# Nanobody variants against a NifU N-terminal domain protein

An isoleucine on a target helix lay at the centre of this site, where the nanobody's CDR2 and CDR3 met among polar helical residues and a proline-rich loop. The target was a NIF system FeS cluster assembly NifU N-terminal domain-containing protein from Hyphomicrobiales.

Target sequence: MSDNIYSDKILEYAAHISRIGRLNNPDATSKKQAHPCGSTITVDLKVEDHIVIDFAHEIHACVLGQASASLLASHIIGQTTQDLKILRKVIYQMLTQDGPSPQAPFEDFSCLQPIKDYKVRHAATLLPFDATIDCIQQIEENKCSNHSFDKKK

Starting nanobody (VHH): QLQLQESGPGLVKPSETLSLTCTVSGGSVSDSSYAWGWIRQPPGKGLEWIGDINPLAGPNYNPSLENRVTISVDTSKNQFSLKLSSVTAADTAVYYCARGNILSEAGGLFDVRGQGTLVTVSS

The predicted pose of the binder on its target:
């Protein structure tokens, strides 16, 4: 243990992960795995009118993956699906392209910024966002597919 | 329906600060879906991206102009602005404000542009 990336804020988020578990009736579920570390996440998402109304996850990850999942779980309720897509892009650019950290209301995600110097950790850090975006894509595709099937039927 | 209108002085002296404002109508500068930006076209040359700003991502600037550029938003007036410090004759150009979708795969492409305003840097 450990690099200077294990700040007090990272350790606090990793120690206090909210919304652990599964949703009873999710609109989408996504399972993702990060290579090479083998971290996994399962995300359940419920969306109404493009707003996240419920979220649950099961995470098996290193401390950085746990902190990342905890950050997202603590901030995701009430967010629009569009803003979550933008958030993932901002985090990706912060880690890989020297991009700035996110603006309000996601300022706490700046604690992930030191991970930019540790490329092998980027996949685990992005894992909760990737799973959530996958859920959003499934929901958007299902609504489009149901609309298309209704028209054809 | 969305309209962008540039305003500001057309003549700026060397070493001073170029200052332009873009007034947005038919949309909101607070809409996190969009980047609100500035491009310019020097005489006889191609378009150059100056920078843009998004409510969630913050400002993003052309590296060749960093240190001289500030883009800011005034949500109460539904405006965004450009300040370019320490101008020289090389900064003479037609300046456009513009809007683009922050999630566009083409990256940096603006889908709506103002009419443009000529700014001349001269003594």
């Amino acid at each position: 243990m450990s690099d200077n990336i294990y700040s007090d804020k990272i350790l606090e988020y990793a120690a206090h992960i909210s919304r652990i578990g599964r949703l009873n009736n999710p609109d989408a579920t996504s399972k993702k795995q990060a290579h090479p570390c083998g971290s996994t996440i399962t995300v359940d998402l419920k969306v109404e009118d493009h707003i996240v109304i419920d979220f649950a996850h099961e995470i098996h990850a290193c401390v950085l993956g746990q902190a990342s999942a905890s950050l997202l779980a603590s901030h995701i309720i009430g967010q629009t699906t569009q803003d979550l897509k933008i958030l993932r892009k901002v985090i990706y650019q912060m880690l890989t392209q020297d991009g700035p950290s996110p603006q309000a209301p996601f300022e706490d995600f700046s604690c992930l910024q030191p991970i930019k110097d540790y490329k092998v950790r980027h996949a685990a850090t992005l894992l909760p966002f990737d799973a959530t975006i996958d859920c959003i894509q499934q929901i958007e595709e299902n609504k489009c597919s149901n609309h298309s099937f209704d028209k054809k039927k | 329906q969305l309209q962008l209108q540039e305003s500001g002085p057309g003549l700026v002296k060397p070493s001073e600060t170029l200052s332009l404002t873009c007034t947005v109508s038919g949309g909101s500068v607070s809409d996190s879906s969009y980047a609100w930006g500035w491009i310019r076209q020097p005489p006889g040359k191609g378009l150059e991206w100056i920078g843009d700003i998004n409510p969630l991502a913050g400002p993003n600037y052309n590296p060749s102009l960093e240190n001289r550029v500030t883009i800011s938003v005034d949500t109460s007036k539904n405006q965004f602005s450009l300040k370019l410090s320490s101008v020289t004759a090389a900064d003479t150009a037609v300046y456009y404000c513009a809007r683009g979708n922050i999630l566009s795969e083409a990256g940096g492409l603006f889908d709506v542009r103002g009419q443009g305003t000529l700014v001349t840097v001269s003594s």

Numbering is sequential along each chain and follows no antibody scheme. All structures and binding outcomes here were computed, and none was measured. Each design was built on and compared with the reference, the best design up to that point.

## 1. Leu56Gly

Leu56Gly in CDR2 was predicted to diminish binding. The leucine had rested against target Asp83, Ile86 and Phe106 while its backbone hydrogen-bonded to that of target Gln103. With glycine, no reliable binding pose emerged, probably because the side chain bridging helix and loop was gone.

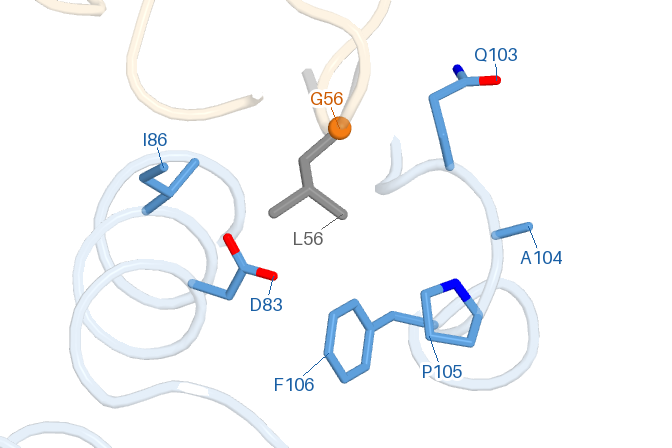
Leu56Gly laid onto the earlier pose, with the old side chain gray, the new residue orange, and target residues including Asp83, Ile86, Gln103 and Phe106 blue. These views use one predicted model apiece and draw its polar contacts as dashes; some don't hold up in repeat predictions, and the text doesn't count them.

## 2. Leu103Asp

With Leu103Asp in CDR3, the design scored below the reference. The binder's leucine had lain against target Lys85 and Ile86, whereas the aspartate variant could not be placed with confidence. Despite the nearby lysine, this patch seemed to prefer a nonpolar partner to a carboxylate, which is costly to strip of water.

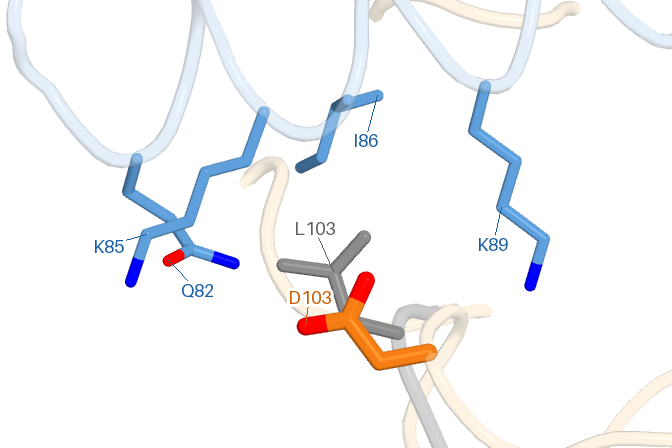
Leu103Asp beside target Gln82, Lys85, Ile86 and Lys89.

## 3. Leu56Val + Ala57Met

The CDR2 pair Leu56Val + Ala57Met ranked worse. Binder Leu56 had reached target Asp83, Ile86 and Phe106, while the alanine had only grazed target Val90, Pro100 and Gln103. The variant had no dependable pose. Valine may have been too short or methionine poorly accommodated, but their effects could not be separated.

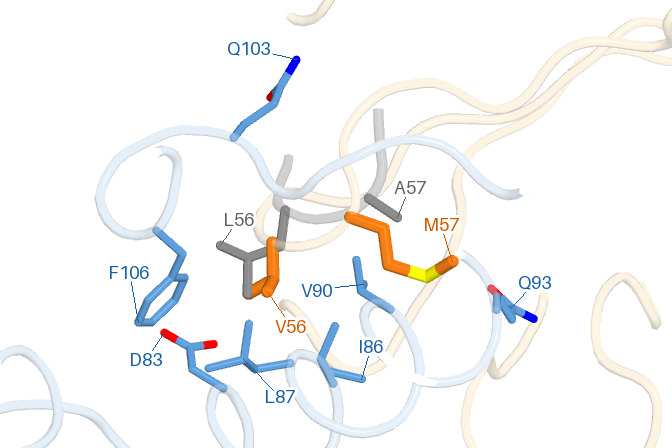
Leu56Val + Ala57Met among target residues including Asp83, Ile86, Val90, Gln103 and Phe106.

## 4. Ala57Thr

Predicted affinity was lower with Ala57Thr. The alanine's light touch on target Val90, Pro100 and Gln103 gave way to an uncertain pose. Threonine branches close to the backbone and adds a hydroxyl, either of which may have suited this spot poorly. The starting design remained the reference.

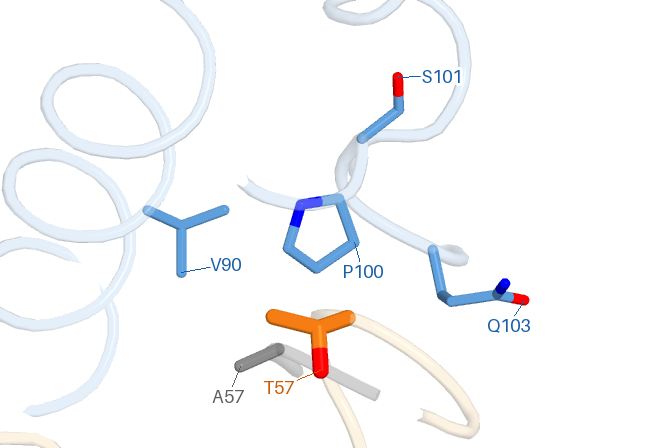
Ala57Thr near target Val90, Pro100, Ser101 and Gln103.

## 5. Pro55Arg

Pro55Arg in CDR2 was predicted to boost binding and was carried forward. Proline had merely brushed target Gln103, but arginine formed a salt bridge with Asp83 on the target helix. That charge pairing apparently outweighed the packing lost between binder Ile102 and target Ile86, and between binder Leu103 and target Lys85.

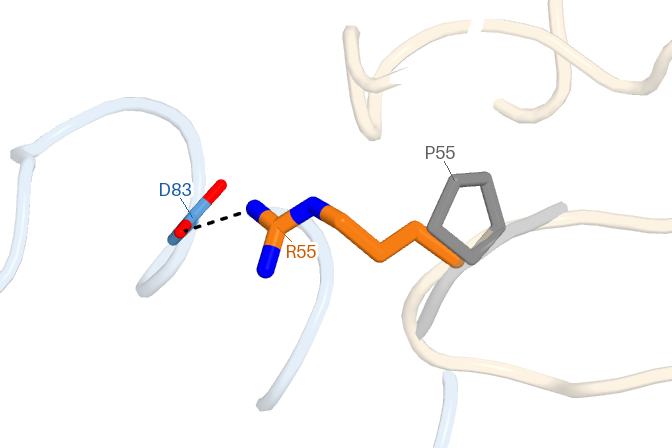
Pro55Arg with target Asp83.

## 6. Ile102Gln

Ile102Gln in CDR3 ranked about level with the reference and was not kept. Glutamine preserved the backbone hydrogen bond to target Lys89 and added packing against target Ile86, while binder Ser104 gained a backbone hydrogen bond to the same lysine. Why these additions brought no advantage was unclear.

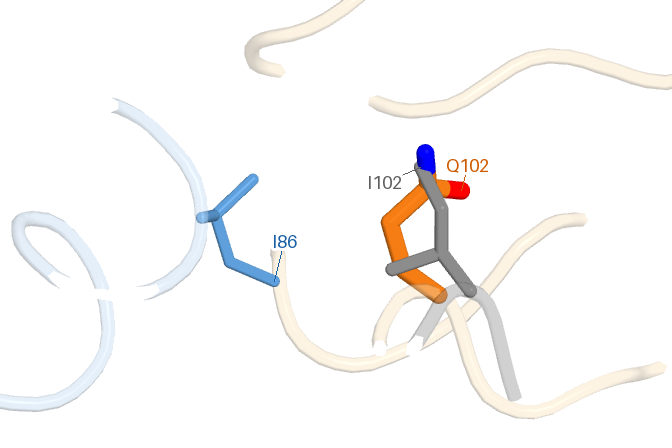
Ile102Gln beside target Ile86.

## 7. Ser33Leu

With Ser33Leu in CDR1, the design scored far above the reference and replaced it. Serine had hydrogen-bonded to target Gln82, whereas leucine only skimmed that residue and Ile86. The gains lay elsewhere: binder Asp31 and Ser32 now hydrogen-bonded to target Gln82, and binder Ile102 regained its packing against target Ile86. The benefit may therefore have been indirect, through a better-seated CDR1.

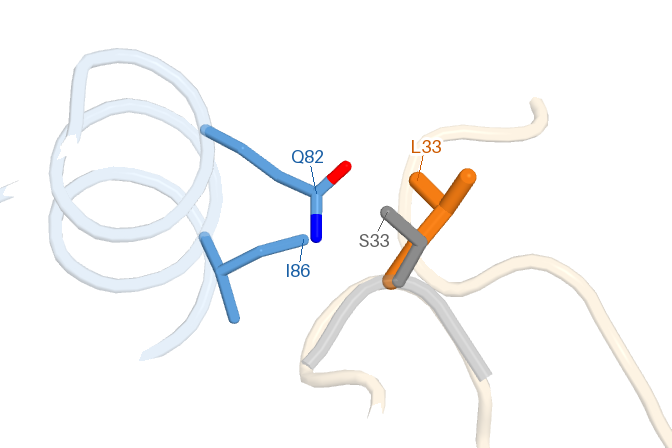
Ser33Leu next to target Gln82 and Ile86.

## 8. Ser32Ile + Leu33Ser

Ser32Ile + Leu33Ser was predicted to destabilize the complex greatly and was dropped. No credible pose remained. Isoleucine removed the hydroxyl from a residue that had hydrogen-bonded to target Gln82 and Asp83, and the second mutation undid the favorable change of design 7. Either could have contributed.

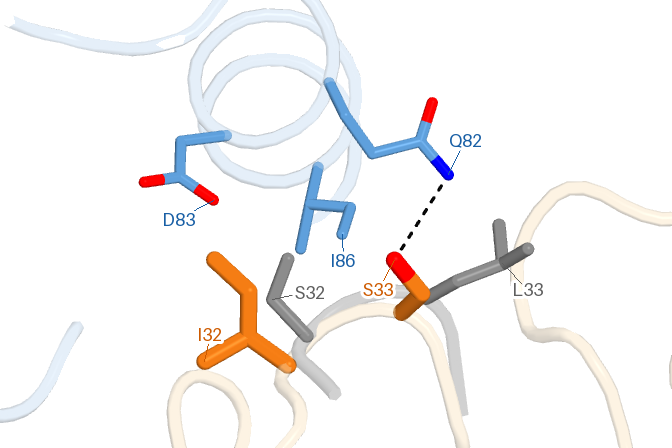
Ser32Ile + Leu33Ser with target Gln82, Asp83 and Ile86.

## 9. Leu56Phe

Leu56Phe ranked worse than the reference. Phenylalanine kept the leucine's contacts and also reached target Pro105, while binder Leu33 and Asn60 settled against target Gln82 and Pro100, respectively. However, binder Asp31 and Ser32 lost their hydrogen bonds to target Gln82, and binder Arg55 lost its salt bridge. The larger ring seemed to shift the interface, gaining packing at the expense of more useful polar contacts.

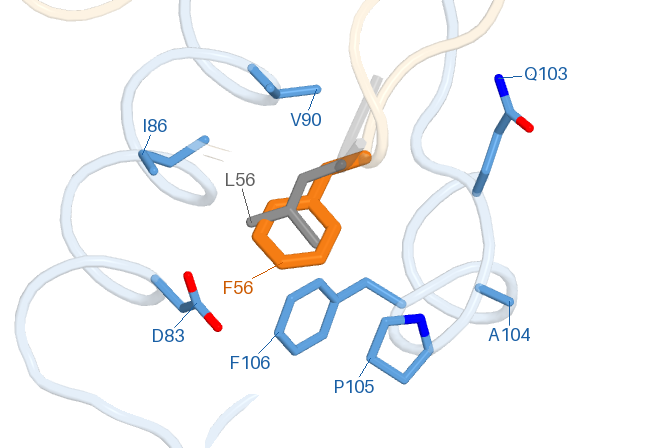
Leu56Phe among target residues including Asp83, Ile86, Gln103, Pro105 and Phe106.

## 10. Leu56Arg

Predicted affinity was far lower with Leu56Arg. The leucine's fit against target Asp83, Ile86 and Phe106 was replaced by no convincing pose. Even with an aspartate nearby, this largely nonpolar niche probably could not house a long, charged side chain.

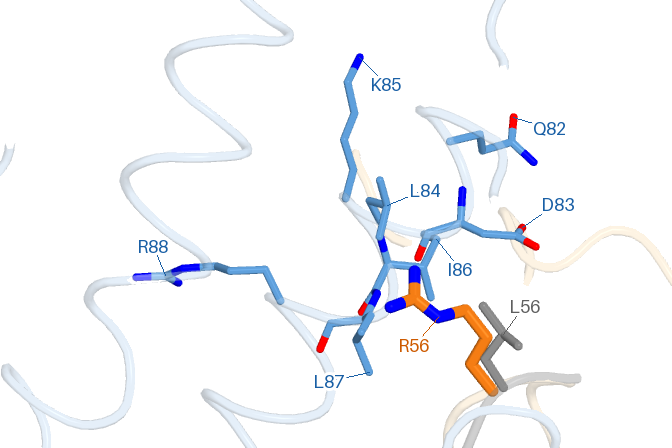
Leu56Arg laid onto the earlier pose, with target residues Gln82 through Arg88.

## 11. Ser104Asn

Ser104Asn in CDR3 left predicted binding essentially unchanged and was not adopted. Serine had made only glancing contact with target Lys89, and asparagine found no consistent partner, suggesting a peripheral side chain.

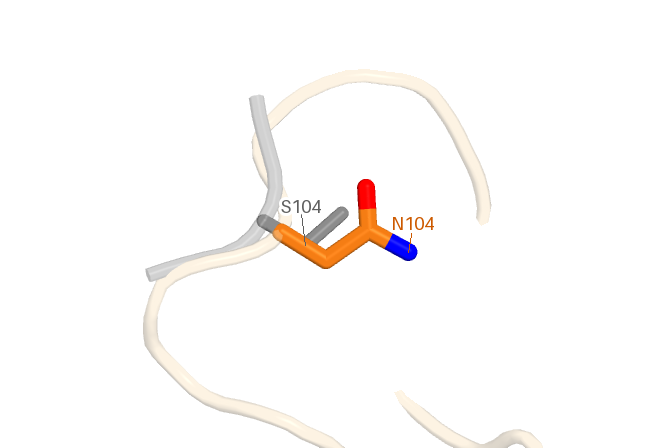
Ser104Asn, with no target residue close enough to be drawn.

## 12. Ser32Tyr

The Ser32Tyr design scored far below the reference. Serine had hydrogen-bonded to target Gln82 and Asp83, but with tyrosine the nanobody could not be reliably positioned. Tyrosine also has a hydroxyl, yet carries it on a ring that was probably too bulky so close to the helix.

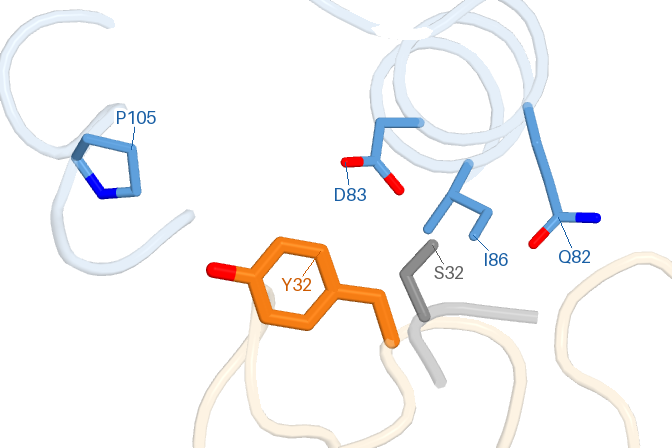
Ser32Tyr near target Gln82, Asp83, Ile86 and Pro105.

## 13. Ser32Asn

Ser32Asn was predicted to diminish binding, so serine stayed. Asparagine hydrogen-bonded to and leaned on target Asp83, but neither it nor binder Asp31 kept the bond to target Gln82, and binder Arg55 lost its salt bridge. Binder Leu33 gained packing against target Gln82, and binder Ser104 a backbone hydrogen bond to target Lys89, evidently without compensating. Even modest extra bulk appeared to disturb this polar network.

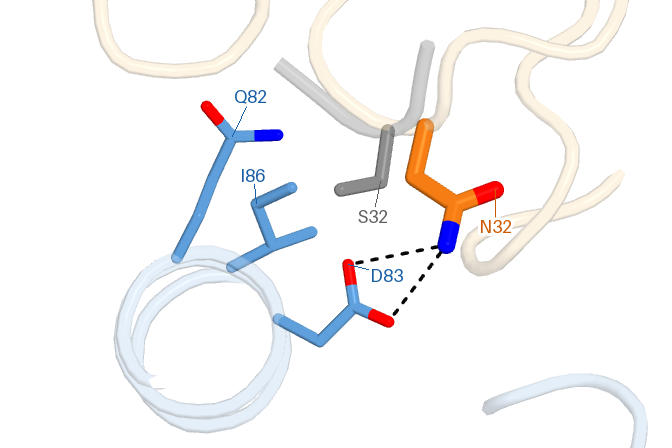
Ser32Asn beside target Gln82, Asp83 and Ile86.

## 14. Gly58Arg

Gly58Arg in CDR2 was predicted to stabilize the complex and joined the reference. Arginine made the same main-chain hydrogen bond with target Ser101 as glycine had. Nearby, binder Arg55 gained a backbone hydrogen bond to target Gln103, and binder Asn60 came to rest on target Pro100. With no new salt bridge, a plausible explanation was that replacing flexible glycine steadied CDR2 against the target loop.

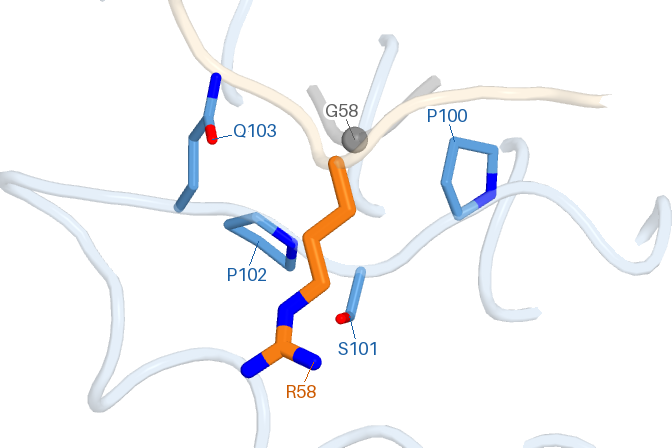
Gly58Arg alongside target Pro100, Ser101, Pro102 and Gln103.

## 15. Ile102Ser

Predicted affinity was about the same with Ile102Ser, which was not retained. Packing against target Ile86 dwindled to faint contact with that residue and Lys89. Binder Ser104 gained a backbone hydrogen bond to target Lys89, perhaps offsetting the loss.

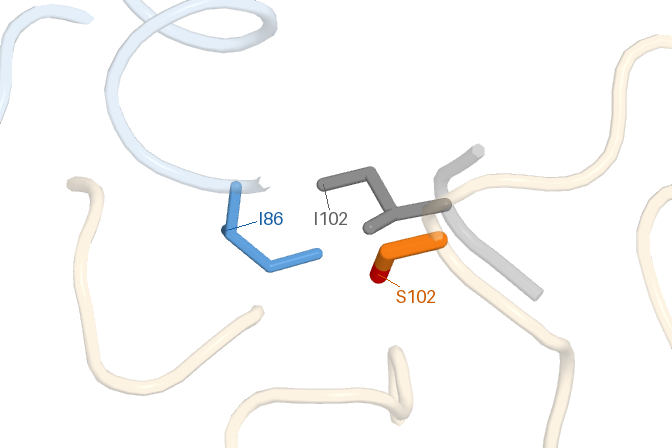
Ile102Ser with target Ile86.

## 16. Ala57Tyr + Ile102Phe

Ala57Tyr + Ile102Phe ranked better and became the reference. Tyrosine kept the packing against target Val90 and the backbone hydrogen bond to target Gln103 that alanine had by then, and extended to target Pro100. Where isoleucine had covered only target Ile86, phenylalanine also spread over target Lys89, Val90 and Gln93, with a backbone hydrogen bond to the lysine. The broad rings plausibly buried more surface, although neither mutation was tested alone.

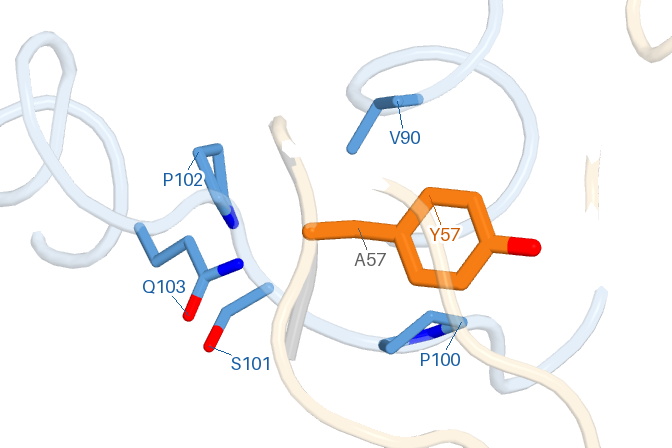
Ala57Tyr with target Val90, Pro100, Ser101, Pro102 and Gln103.

## The final design

Design 16 was the best overall, carrying Ser33Leu + Pro55Arg + Ala57Tyr + Gly58Arg + Ile102Phe. It ranked far better than the start, and its interface was predicted with confidence.

Final sequence: QLQLQESGPGLVKPSETLSLTCTVSGGSVSDSLYAWGWIRQPPGKGLEWIGDINRLYRPNYNPSLENRVTISVDTSKNQFSLKLSSVTAADTAVYYCARGNFLSEAGGLFDVRGQGTLVTVSS

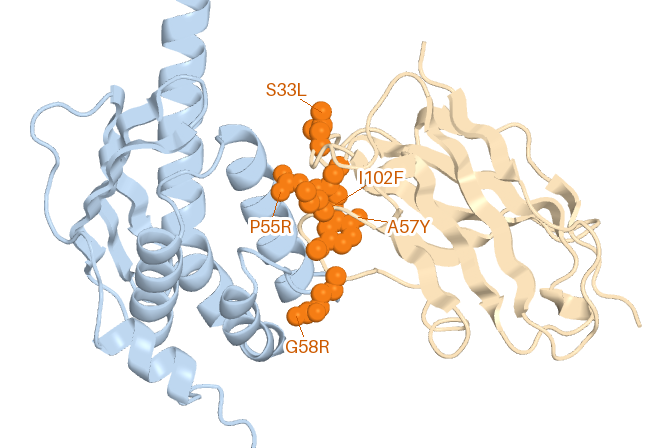
The whole final complex, with the target pale blue, the binder pale orange and the side chains that differ from the start as orange spheres.

## What this target wants from a binder

The predictions favored leucine at binder position 56, set against target Asp83, Ile86 and Phe106, and a nonpolar residue such as binder Leu103 against target Lys85 and Ile86. Beside this core, they favored a polar network on target Gln82 and Asp83, supplied by binder Asp31, a small Ser32 and a positively charged Arg55, with Leu33 apparently helping indirectly.

Along the target loop, CDR2 made backbone hydrogen bonds with target Ser101 and Gln103, and arginine was preferred to glycine at binder position 58. Aromatic residues at binder positions 57 and 102 were favored as a pair, though 102 also tolerated polar side chains and 104 seemed to matter little.

On the binder, the predictions argued against glycine, phenylalanine or arginine at 56, larger side chains at 32, threonine at 57 and aspartate at 103. They also disfavored extra packing when it came with the loss of the salt bridge to target Asp83 and the hydrogen bonds to target Gln82.